# Nanobody variants against a family 25 glycoside hydrolase

A single glutamate projects from a helix at the site considered here, the only acidic side chain on a surface rich in aromatic and aliphatic residues. It belongs to a family 25 glycoside hydrolase from Bacilli, possibly represented by just one domain.

Target sequence: MKKISIALGVFLSLSVSGIISETSASAASTVPVYRLYNKNTGEHFYTKSAFEKNSLKNSGWNDEGTGWIAATSGTPVYRVYNPNSVGGDHYYTMSKYEAQSLVKSGWRWDNGGNAAFYSGGNVNLYVAYNPNAGSGSHNYTTNSFEQNSLLNGGWKFGAVAWKVQAGGSTVTPPVGRTVYVAGKDSKVY

The starting binder was a 125-residue nanobody: QVQLVESGGGSVQAGGSLRLSCAASGKTYDIYTMGWFRQAPGKEREGVAALRRFTGVKYYADSVKGRFTVSLDNAKNTVYLQMNSLKPEDTALYYCAATGAAALDFLDPDTYAYWGQGTQVTVSA

Modelled complex:
Amino acid sequence: MKKISIALGVFLSLSVSGIISETSASAASTVPVYRLYNKNTGEHFYTKSAFEKNSLKNSGWNDEGTGWIAATSGTPVYRVYNPNSVGGDHYYTMSKYEAQSLVKSGWRWDNGGNAAFYSGGNVNLYVAYNPNAGSGSHNYTTNSFEQNSLLNGGWKFGAVAWKVQAGGSTVTPPVGRTVYVAGKDSKVY
Amino acid sequence: QVQLVESGGGSVQAGGSLRLSCAASGKTYDIYTMGWFRQAPGKEREGVAALRRFTGVKYYADSVKGRFTVSLDNAKNTVYLQMNSLKPEDTALYYCAATGAAALDFLDPDTYAYWGQGTQVTVSA
């Protein structure tokens, strides 16, 4: 089975603030983290890389806009990939220990173990888990209404995952979307 | 909103075993991490073991690695601490704790929002 990740080449990110979209050594203090949705698996994917975003769009993922505004330094957030999940699945954690433990159990480092983005700021980023998903088992949002809707709809283990600088642009609250894994319907929102 | 109730404490001789249980009730879907802490007389509270509910990833203090095992029954919202090869220095009041935060440090008590009343473990020489 081919990996869904197409290109992990990382370009220097452009800041979403638009204040400084230049190549100066004084990089922007914040960056957008983009949210992509795979309608075939139900997975949400998060990246600060415009290259990854565009590659996934070209492969048929839905661009759901900016999930949040992240710091460009601070506590690293690691992205790890589960190749043994149907359709694959990504998990994001500030704990290098947790990421390493998952890799020991058969997950893979994403991008050589480098941080996907950084924690920093005063805005809560919420995570929730869908125990009925084979892929796309986590949602991350600064929108507490979205978070509460997922938990009320049967998602579990809601938490503050980490802090971010600001909420993103519109991330449309779901109308119940079908998860196409194993032929069983699950809401992804 | 979450209540935690520990059980299973008691007295044993060195080398013995005990199993602690902590049942969570209330809005348990707000709980992401569960853990065990302990406090010996005159000492600061210290982390013992913790577990992320989704990933099943476990973390242990160095002083208990290889002797203690934390586990979770998600259906019962109950975390367990199996304590083997107990030593007198394991004597303490053991607390169950839970948090809705995916904190960087599994054993940082400041990140835990919910606490039980504690159960005494006494290990005699």
């Amino acid at each position: 089975m081919k990996k869904i990740s197409i290109a992990l080449g990382v370009f220097l990110s452009l800041s979403v603030s638009g204040i400084i979209s230049e190549t100066s050594a004084s990089a922007a203090s914040t960056v957008p983290v983009y949210r992509l949705y795979n309608k075939n698996t139900g997975e949400h994917f998060y990246t600060k890389s415009a290259f990854e975003k565009n590659s996934l769009k070209n492969s048929g993922w839905n661009d759901e806009g900016t999930g949040w505004i992240a710091a460009t330094s601070g506590t690293p957030v690691y992205r790890v990939y589960n190749p043994n999940s149907v359709g694959g699945d990504h998990y994001y954690t500030m704990s290098k220990y947790e990421a390493q433990s998952l890799v020991k159990s058969g997950w893979r480092w994403d991008n050589g173990g480098n941080a996907a983005f950084y924690s920093g700021g005063n805005v809560n980023l919420y995570v929730a888990y869908n125990p009925n998903a084979g892929s796309g088992s986590h949602n991350y949002t600064t929108n507490s209404f979205e978070q509460n809707s997922l938990l009320n709809g049967g998602w579990k283990f809601g938490a503050v995952a980490w802090k971010v600088q600001a909420g993103g642009s519109t991330v449309t609250p779901p109308v119940g979307r079908t998860v196409y894994v194993a032929g069983k319907d699950s809401k992804v929102y | 909103q979450v209540q935690l109730v520990e059980s299973g404490g008691g007295s044993v001789q060195a080398g013995g075993s005990l199993r602690l249980s902590c049942a969570a009730s209330g809005k348990t879907y707000d709980i992401y991490t569960m853990g065990w802490f302990r406090q010996a007389p005159g000492k600061e509270r210290e982390g013992v073991a913790a577990l992320r509910r989704f990933t099943g990833v476990k973390y242990y203090a160095d002083s208990v690695k290889g002797r203690f095992t934390v586990s979770l029954d998600n259906a019962k919202n109950t975390v367990y601490l199996q304590m083997n090869s107990l030593k007198p220095e394991d004597t303490a009041l053991y607390y169950c704790a839970a948090t809705g935060a995916a904190a960087l440090d599994f054993l940082d008590p400041d990140t835990y929002a919910y606490w039980g009343q504690g159960t005494q473990v006494t290990v005699s020489a």

Residues are numbered sequentially along each chain, without an antibody numbering scheme. All structures and effects on binding were computed, and none was measured. Each variant was built on, and compared with, the best design so far, called the incumbent.

## The three CDR loops

The binder change R52E, in CDR2, was predicted to be deleterious. It reversed a positive charge, but neither the starting design nor the variant was placed on the target with confidence, so no contact could account for the result.

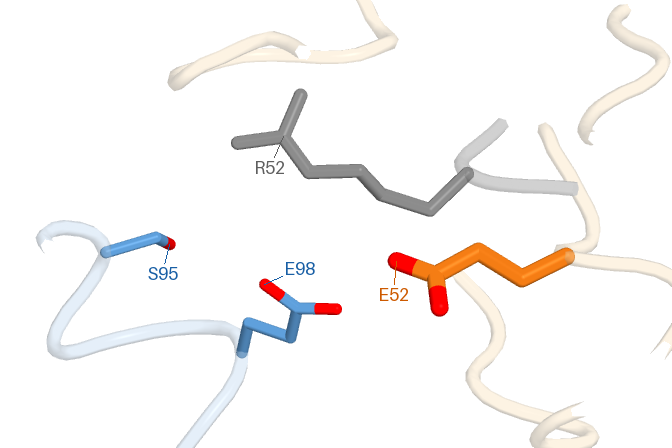
R52E is shown with target residues S95 and E98, with the old side chain in gray, the new one in orange and the target's residues in blue, as in all close-ups. The close-ups each come from a single predicted structure, whose polar contacts are dashed; a bond that most other predictions lack is treated as absent in the text.

When R52E was paired with T55S, also in CDR2, predicted binding was again weaker than that of the starting design. Removing the threonine's methyl group did not rescue the charge reversal, and the binding mode remained uncertain.

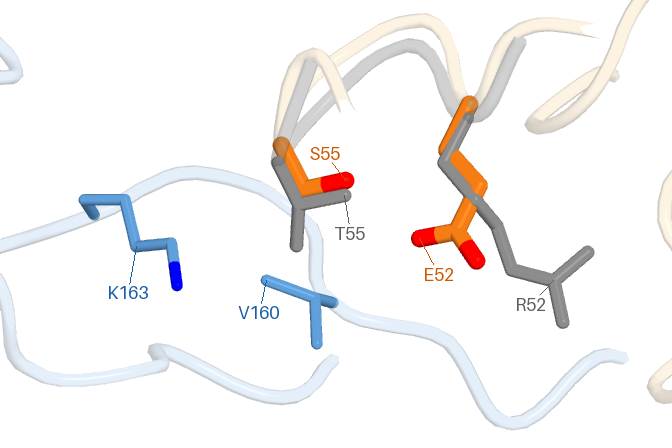
T55S and R52E are shown with target residues V160 and K163, with the old binder laid onto the new pose.

A102G, in CDR3, gave weaker predicted binding. Glycine removes a methyl group and frees the backbone, which can make a loop costlier to order, although there was no reliable complex in which to examine that idea.

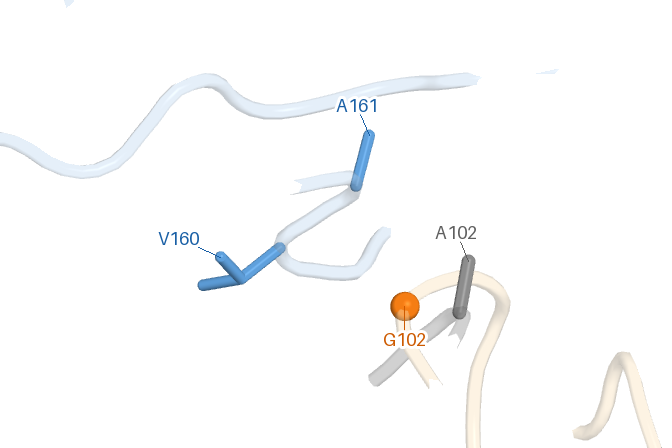
A102G is shown with target residues V160 and A161.

The CDR3 pair A101T and F106P was predicted to be deleterious. One change added a branched, polar side chain, and the other traded an aromatic ring for a backbone constraint. The nanobody still had no settled position, and the two effects could not be separated.

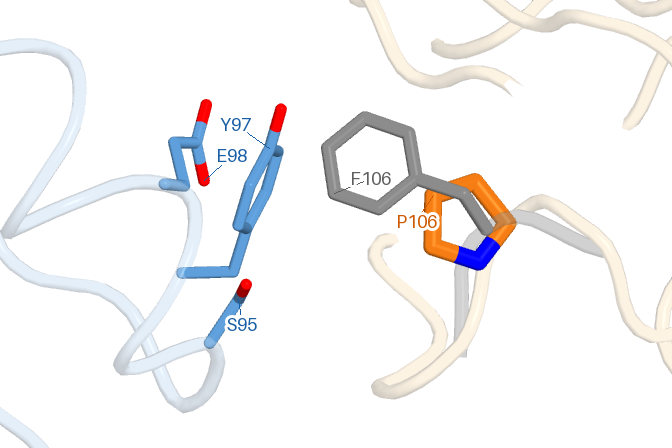
F106P is shown with target residues S95, Y97 and E98.

With T55V and F106I, predicted binding was weaker. Valine kept the shape of threonine without its hydroxyl, while isoleucine kept a hydrophobic side chain without the ring. The modelled complex was too uncertain to show which loss mattered.

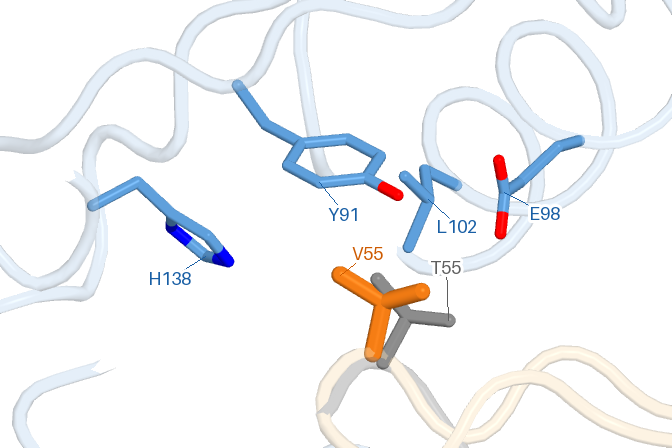
T55V is shown with target residues Y91, E98, L102 and H138.

Combining Y32E in CDR1 with A101L in CDR3 also weakened predicted binding. An aromatic residue became acidic and a small one became bulky, again without a dependable interface to explain the effect.

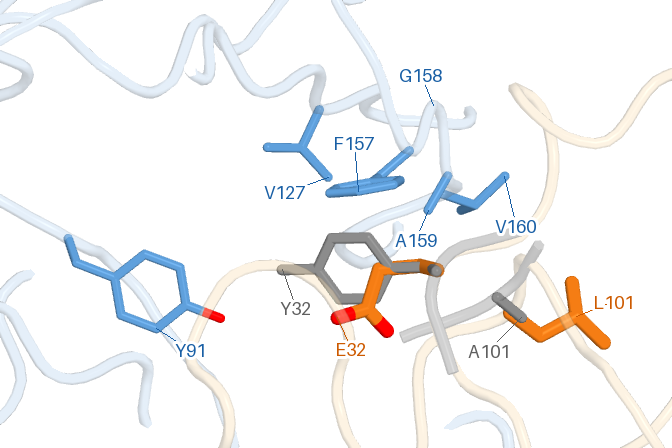
Y32E and A101L are shown with target residues Y91, V127, F157, G158, A159 and V160.

I31V in CDR1 together with F54I in CDR2 was predicted to be neutral. Both positions stayed hydrophobic while becoming smaller. Because neither design docked convincingly, this said little about what a formed interface would tolerate, and the starting design remained the incumbent.

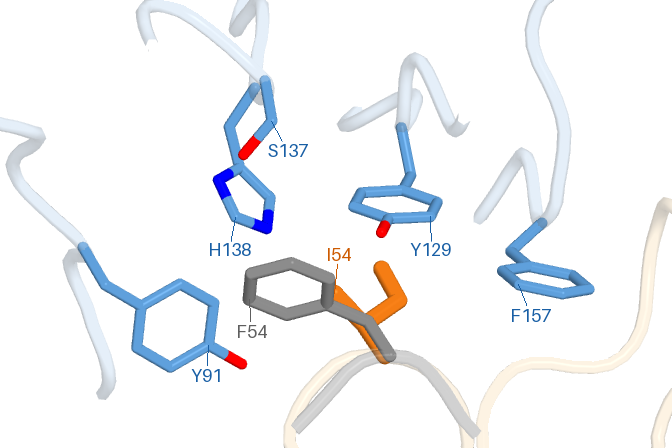
F54I is shown with target residues Y91, Y129, S137, H138 and F157.

## Around the helix bearing target E98

T55S combined with L104V in CDR3 was predicted to be beneficial, and this variant became the incumbent. A defined binding mode emerged, in which binder S55 hydrogen-bonded to target E98 and lay against Y91, E98 and L102. Binder V104 rested on target M94.

Each change removed one carbon while keeping the character of the side chain. Serine could offer a hydroxyl to the carboxylate with little bulk, and valine suited the nonpolar methionine. The smaller residues may have let the loops seat more closely, but neither was tested alone.

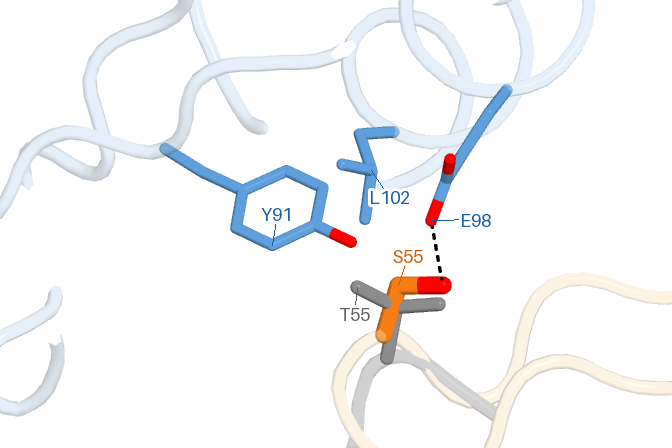
T55S is shown with target residues Y91, E98 and L102.

On this background, R52E made predicted binding much weaker. In the incumbent, binder R52 lay against target E98 and formed a salt bridge with it, whereas the variant could no longer be placed reliably. The likely cause was that an attractive charge pair had been replaced by two carboxylates that repel each other.

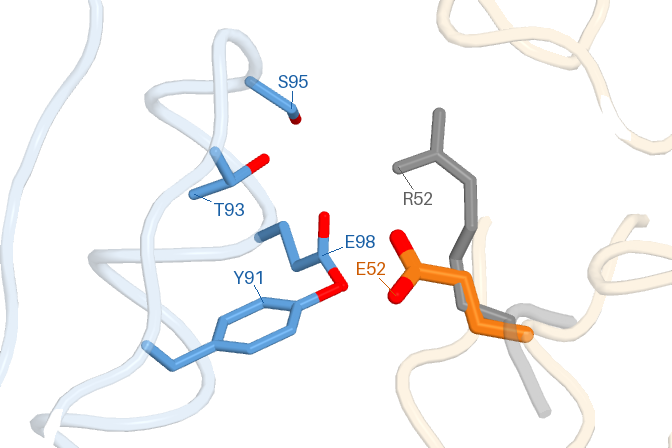
R52E is shown with target residues Y91, T93, S95 and E98, with the variant laid onto the earlier design's pose.

## Around target F157 and the adjoining strand

With D30N in CDR1 and A101T in CDR3, predicted binding was much stronger, and both changes were carried forward. Binder D30 had only grazed target G158, and N30 grazed both G158 and L151. Similarly, the faint contact of binder A101 with target V160 extended to A159 in T101. The binder's framework residue N74 also came to rest on target F157.

Removing a charge beside a nonpolar surface may have helped, as may threonine's preference for an extended backbone beside a target strand. Such marginal contacts did not explain so large a gain, however, and neither change could be credited alone.

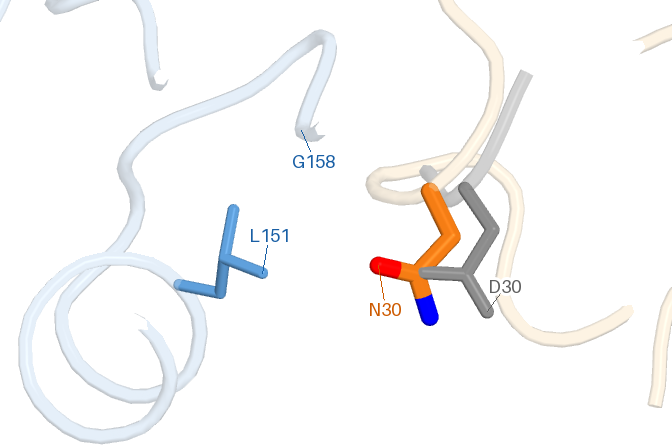
D30N is shown with target residues L151 and G158.

Introduced into the new incumbent, R52E was predicted to be strongly deleterious. The salt bridge and packing between binder R52 and target E98 again gave way to an uncertain pose. The improvement elsewhere evidently could not compensate for the reversed charge.

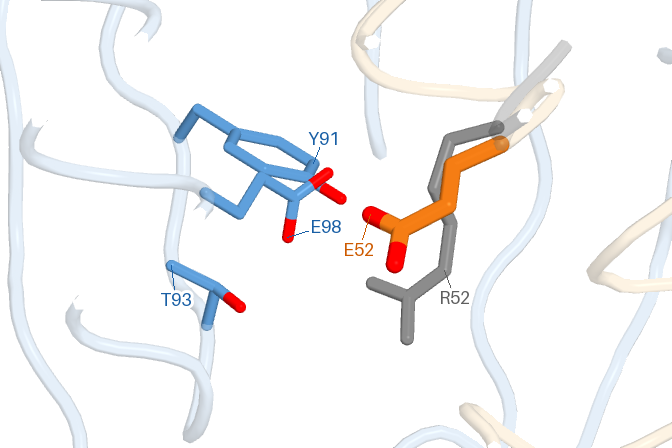
R52E is shown with target residues Y91, T93 and E98.

Y32M with T111D in CDR3 led to much weaker predicted binding. Binder Y32 had hydrogen-bonded to target Y91 and packed against V127, F157 and A159, but M32 retained only the A159 contact. Binder F54 also lost touch with target W107, while binder S55 gained packing against target Y91.

Methionine has neither a hydroxyl for the hydrogen bond nor a flat ring to cover this hydrophobic patch. Position 111 made no persistent target contact as either residue, so Y32M was the likelier cause, although an indirect effect of the added charge could not be excluded.

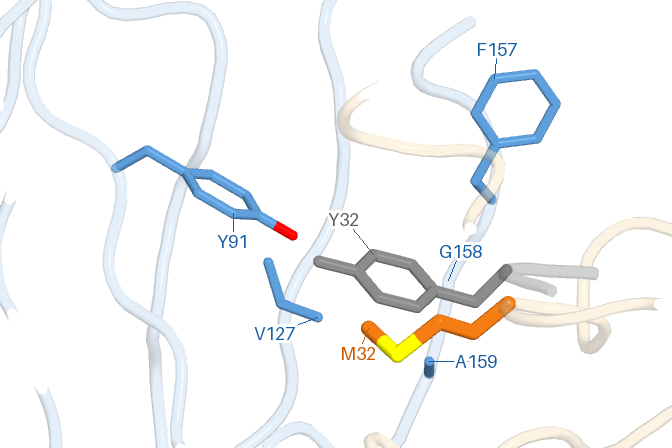
Y32M is shown with target residues Y91, V127, F157, G158 and A159.

R53Q, a single change in CDR2, was predicted to be beneficial and yielded the next incumbent. Glutamine packed against target F157 as arginine had, while binder N74 lost its contact with that ring. The contacts therefore did not explain the gain. Arginine had formed no salt bridge with the target, so a shorter, neutral side chain may have supplied similar packing at a lower cost of desolvation.

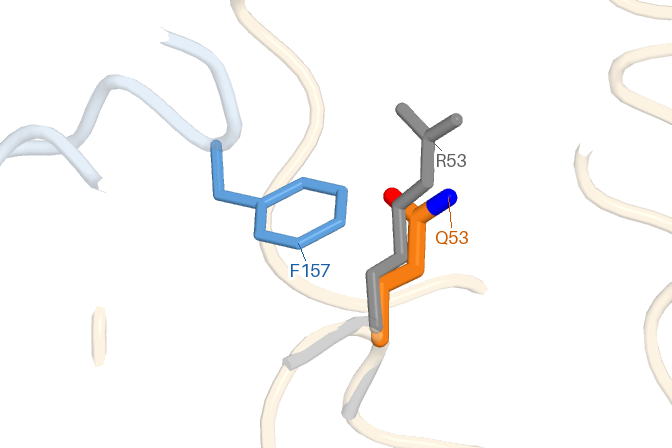
R53Q is shown with target residue F157.

## The aromatic pocket and the flanking loops

The CDR2 pair R52E and F54M made predicted binding much weaker. In the incumbent, binder F54 sat in an aromatic pocket formed by target Y91, W107, Y129, H138 and F157, while R52 paired with target E98. The variant had no trustworthy pose. Since R52E alone had caused the same collapse on earlier backgrounds, the result revealed little about methionine at position 54.

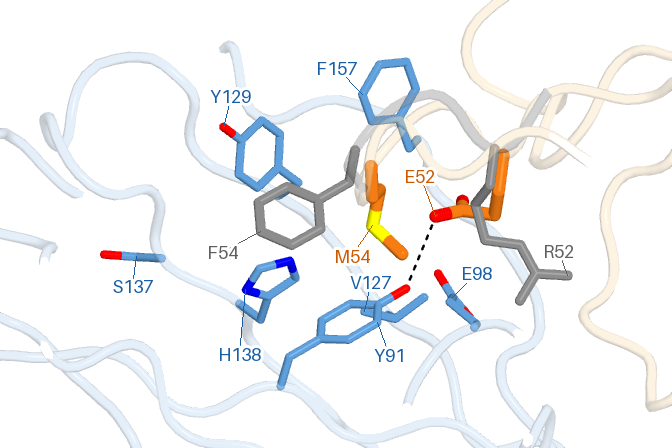
F54M and R52E are shown with target residues Y91, E98, V127, Y129, S137, H138 and F157.

A102P together with the reversion V104L was predicted to be strongly deleterious. Binder A102 had made a main-chain hydrogen bond with target V160 and packed against A161. P102 touched both residues but lacked the bond, consistent with proline having no amide hydrogen to donate.

Binder L104 kept the contact with target M94 and also reached T75, while binder F106 lost its packing against target E98. The larger leucine may have displaced the loop, but its share of the loss was not isolated.

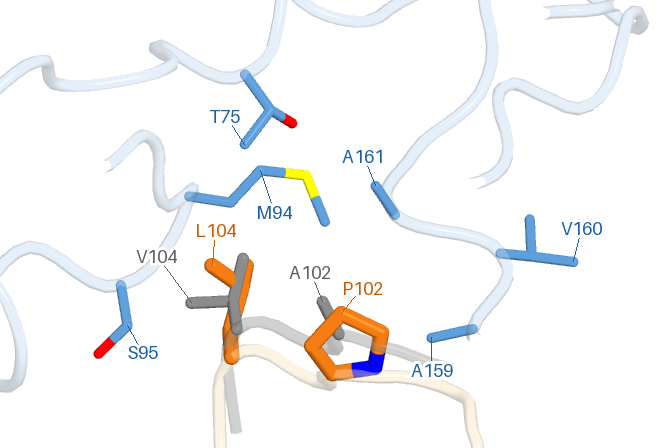
A102P and V104L are shown with target residues T75, M94, S95, A159, V160 and A161.

Predicted binding was also much weaker with R52V and F54L. Binder V52 still lay against target E98 but could not form the salt bridge, and binder L54 stayed in the aromatic pocket without reaching target W107. Elsewhere, binder Y32 lost its packing on target F157, K58 its backbone hydrogen bond to Y97, and F106 its contact with E98. New contacts, from binder S55 to target Y91 and a hydrogen bond from binder Y59 to target S95, did not compensate.

A pose survived with valine at position 52, suggesting that a neutral residue was less disruptive than an acidic one. The loss may have reflected the missing charge pair, the less completely filled pocket, or both.

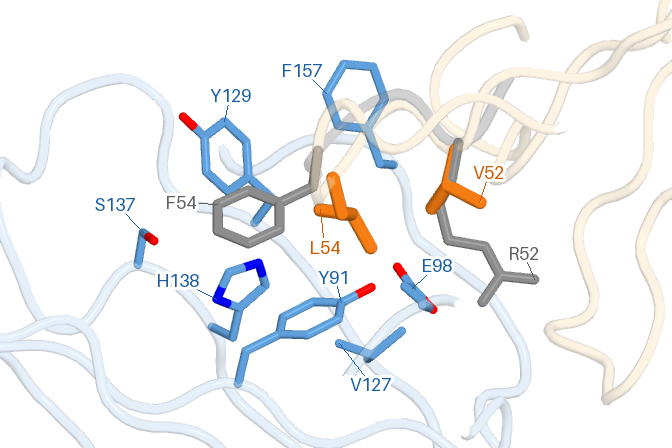
F54L and R52V are shown with target residues Y91, E98, V127, Y129, S137, H138 and F157.

The combination of A102P and F106I was predicted to be strongly deleterious. Binder P102 packed against target V160, A161 and W162, but the main-chain hydrogen bond made by alanine was again absent. Binder I106 made no lasting contact where phenylalanine had rested on target E98. Binder K58 also lost its backbone bond to target Y97, while binder Y59 gained a hydrogen bond to target S95.

Both P102 variants thus touched more of the target at this position yet fared far worse. This suggested that backbone pairing mattered more than extra packing, although each carried a second change.

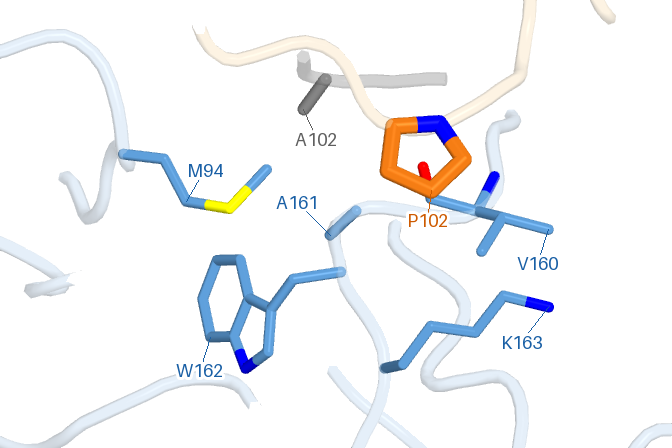
A102P is shown with target residues M94, V160, A161, W162 and K163, with the old binder laid onto the new pose.

Y29W in CDR1 with S55Q in CDR2 gave much weaker predicted binding. Binder Y29 had packed against target L151 and made main-chain hydrogen bonds with F157 and G158, while binder S55 had hydrogen-bonded to target E98 and touched E98 and L102. The variant lacked a reliable binding mode. Both replacements were larger, so crowding at either position was plausible, but the cause could not be assigned.

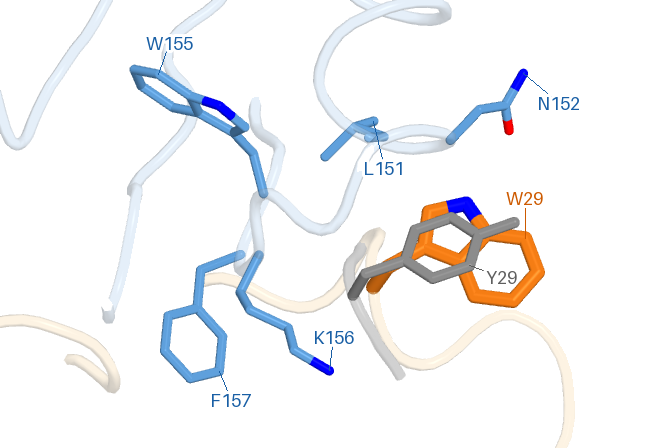
Y29W is shown with target residues L151, N152, W155, K156 and F157.

## The interface as a whole

The best design overall was the incumbent established by R53Q, carrying D30N, R53Q, T55S, A101T and L104V. Its predicted binding was much stronger than that of the starting design, and its interface was modelled with moderate confidence.

Final sequence: QVQLVESGGGSVQAGGSLRLSCAASGKTYNIYTMGWFRQAPGKEREGVAALRQFSGVKYYADSVKGRFTVSLDNAKNTVYLQMNSLKPEDTALYYCAATGTAAVDFLDPDTYAYWGQGTQVTVSA

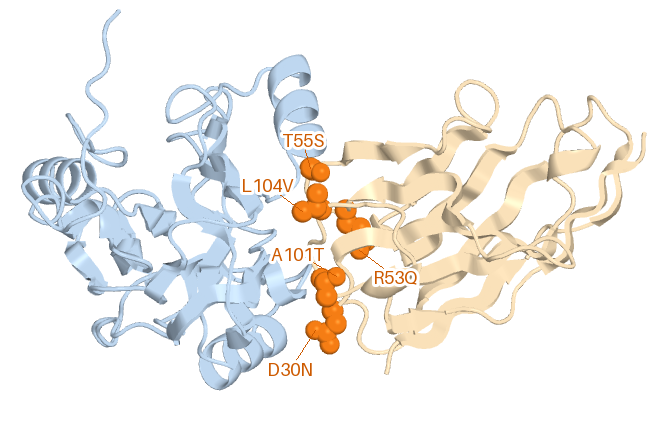
The whole final complex is shown with the target in pale blue, the binder in pale orange and the side chains that differ from the start as orange spheres.

At the target's helix, the predictions favored a binder that met E98 with a salt bridge from arginine 52 and a hydrogen bond from a small hydroxyl residue at 55. Binder F106 also packed against E98, while V57, the K58 backbone and Y59 engaged the helix around target Y97, and a compact valine at 104 rested on target M94.

On the neighboring aromatic surface, the predictions favored phenylalanine at binder position 54 to fill the pocket, tyrosine at 32 to combine packing with a hydrogen bond to target Y91, and neutral glutamine over arginine at 53 beside target F157. Main-chain hydrogen bonds secured the target's strand, from binder Y29 to F157 and G158 and from binder G100 and A102 to V160. Asparagine at 30 and threonine at 101 were favored as a pair.

The clearest feature to avoid was a negative charge at binder position 52. On the less direct evidence of paired changes, the predictions also disfavored proline at 102, bulkier residues at 29, 55 and 104, and removal of the rings at 32, 54 and 106 from the formed interface.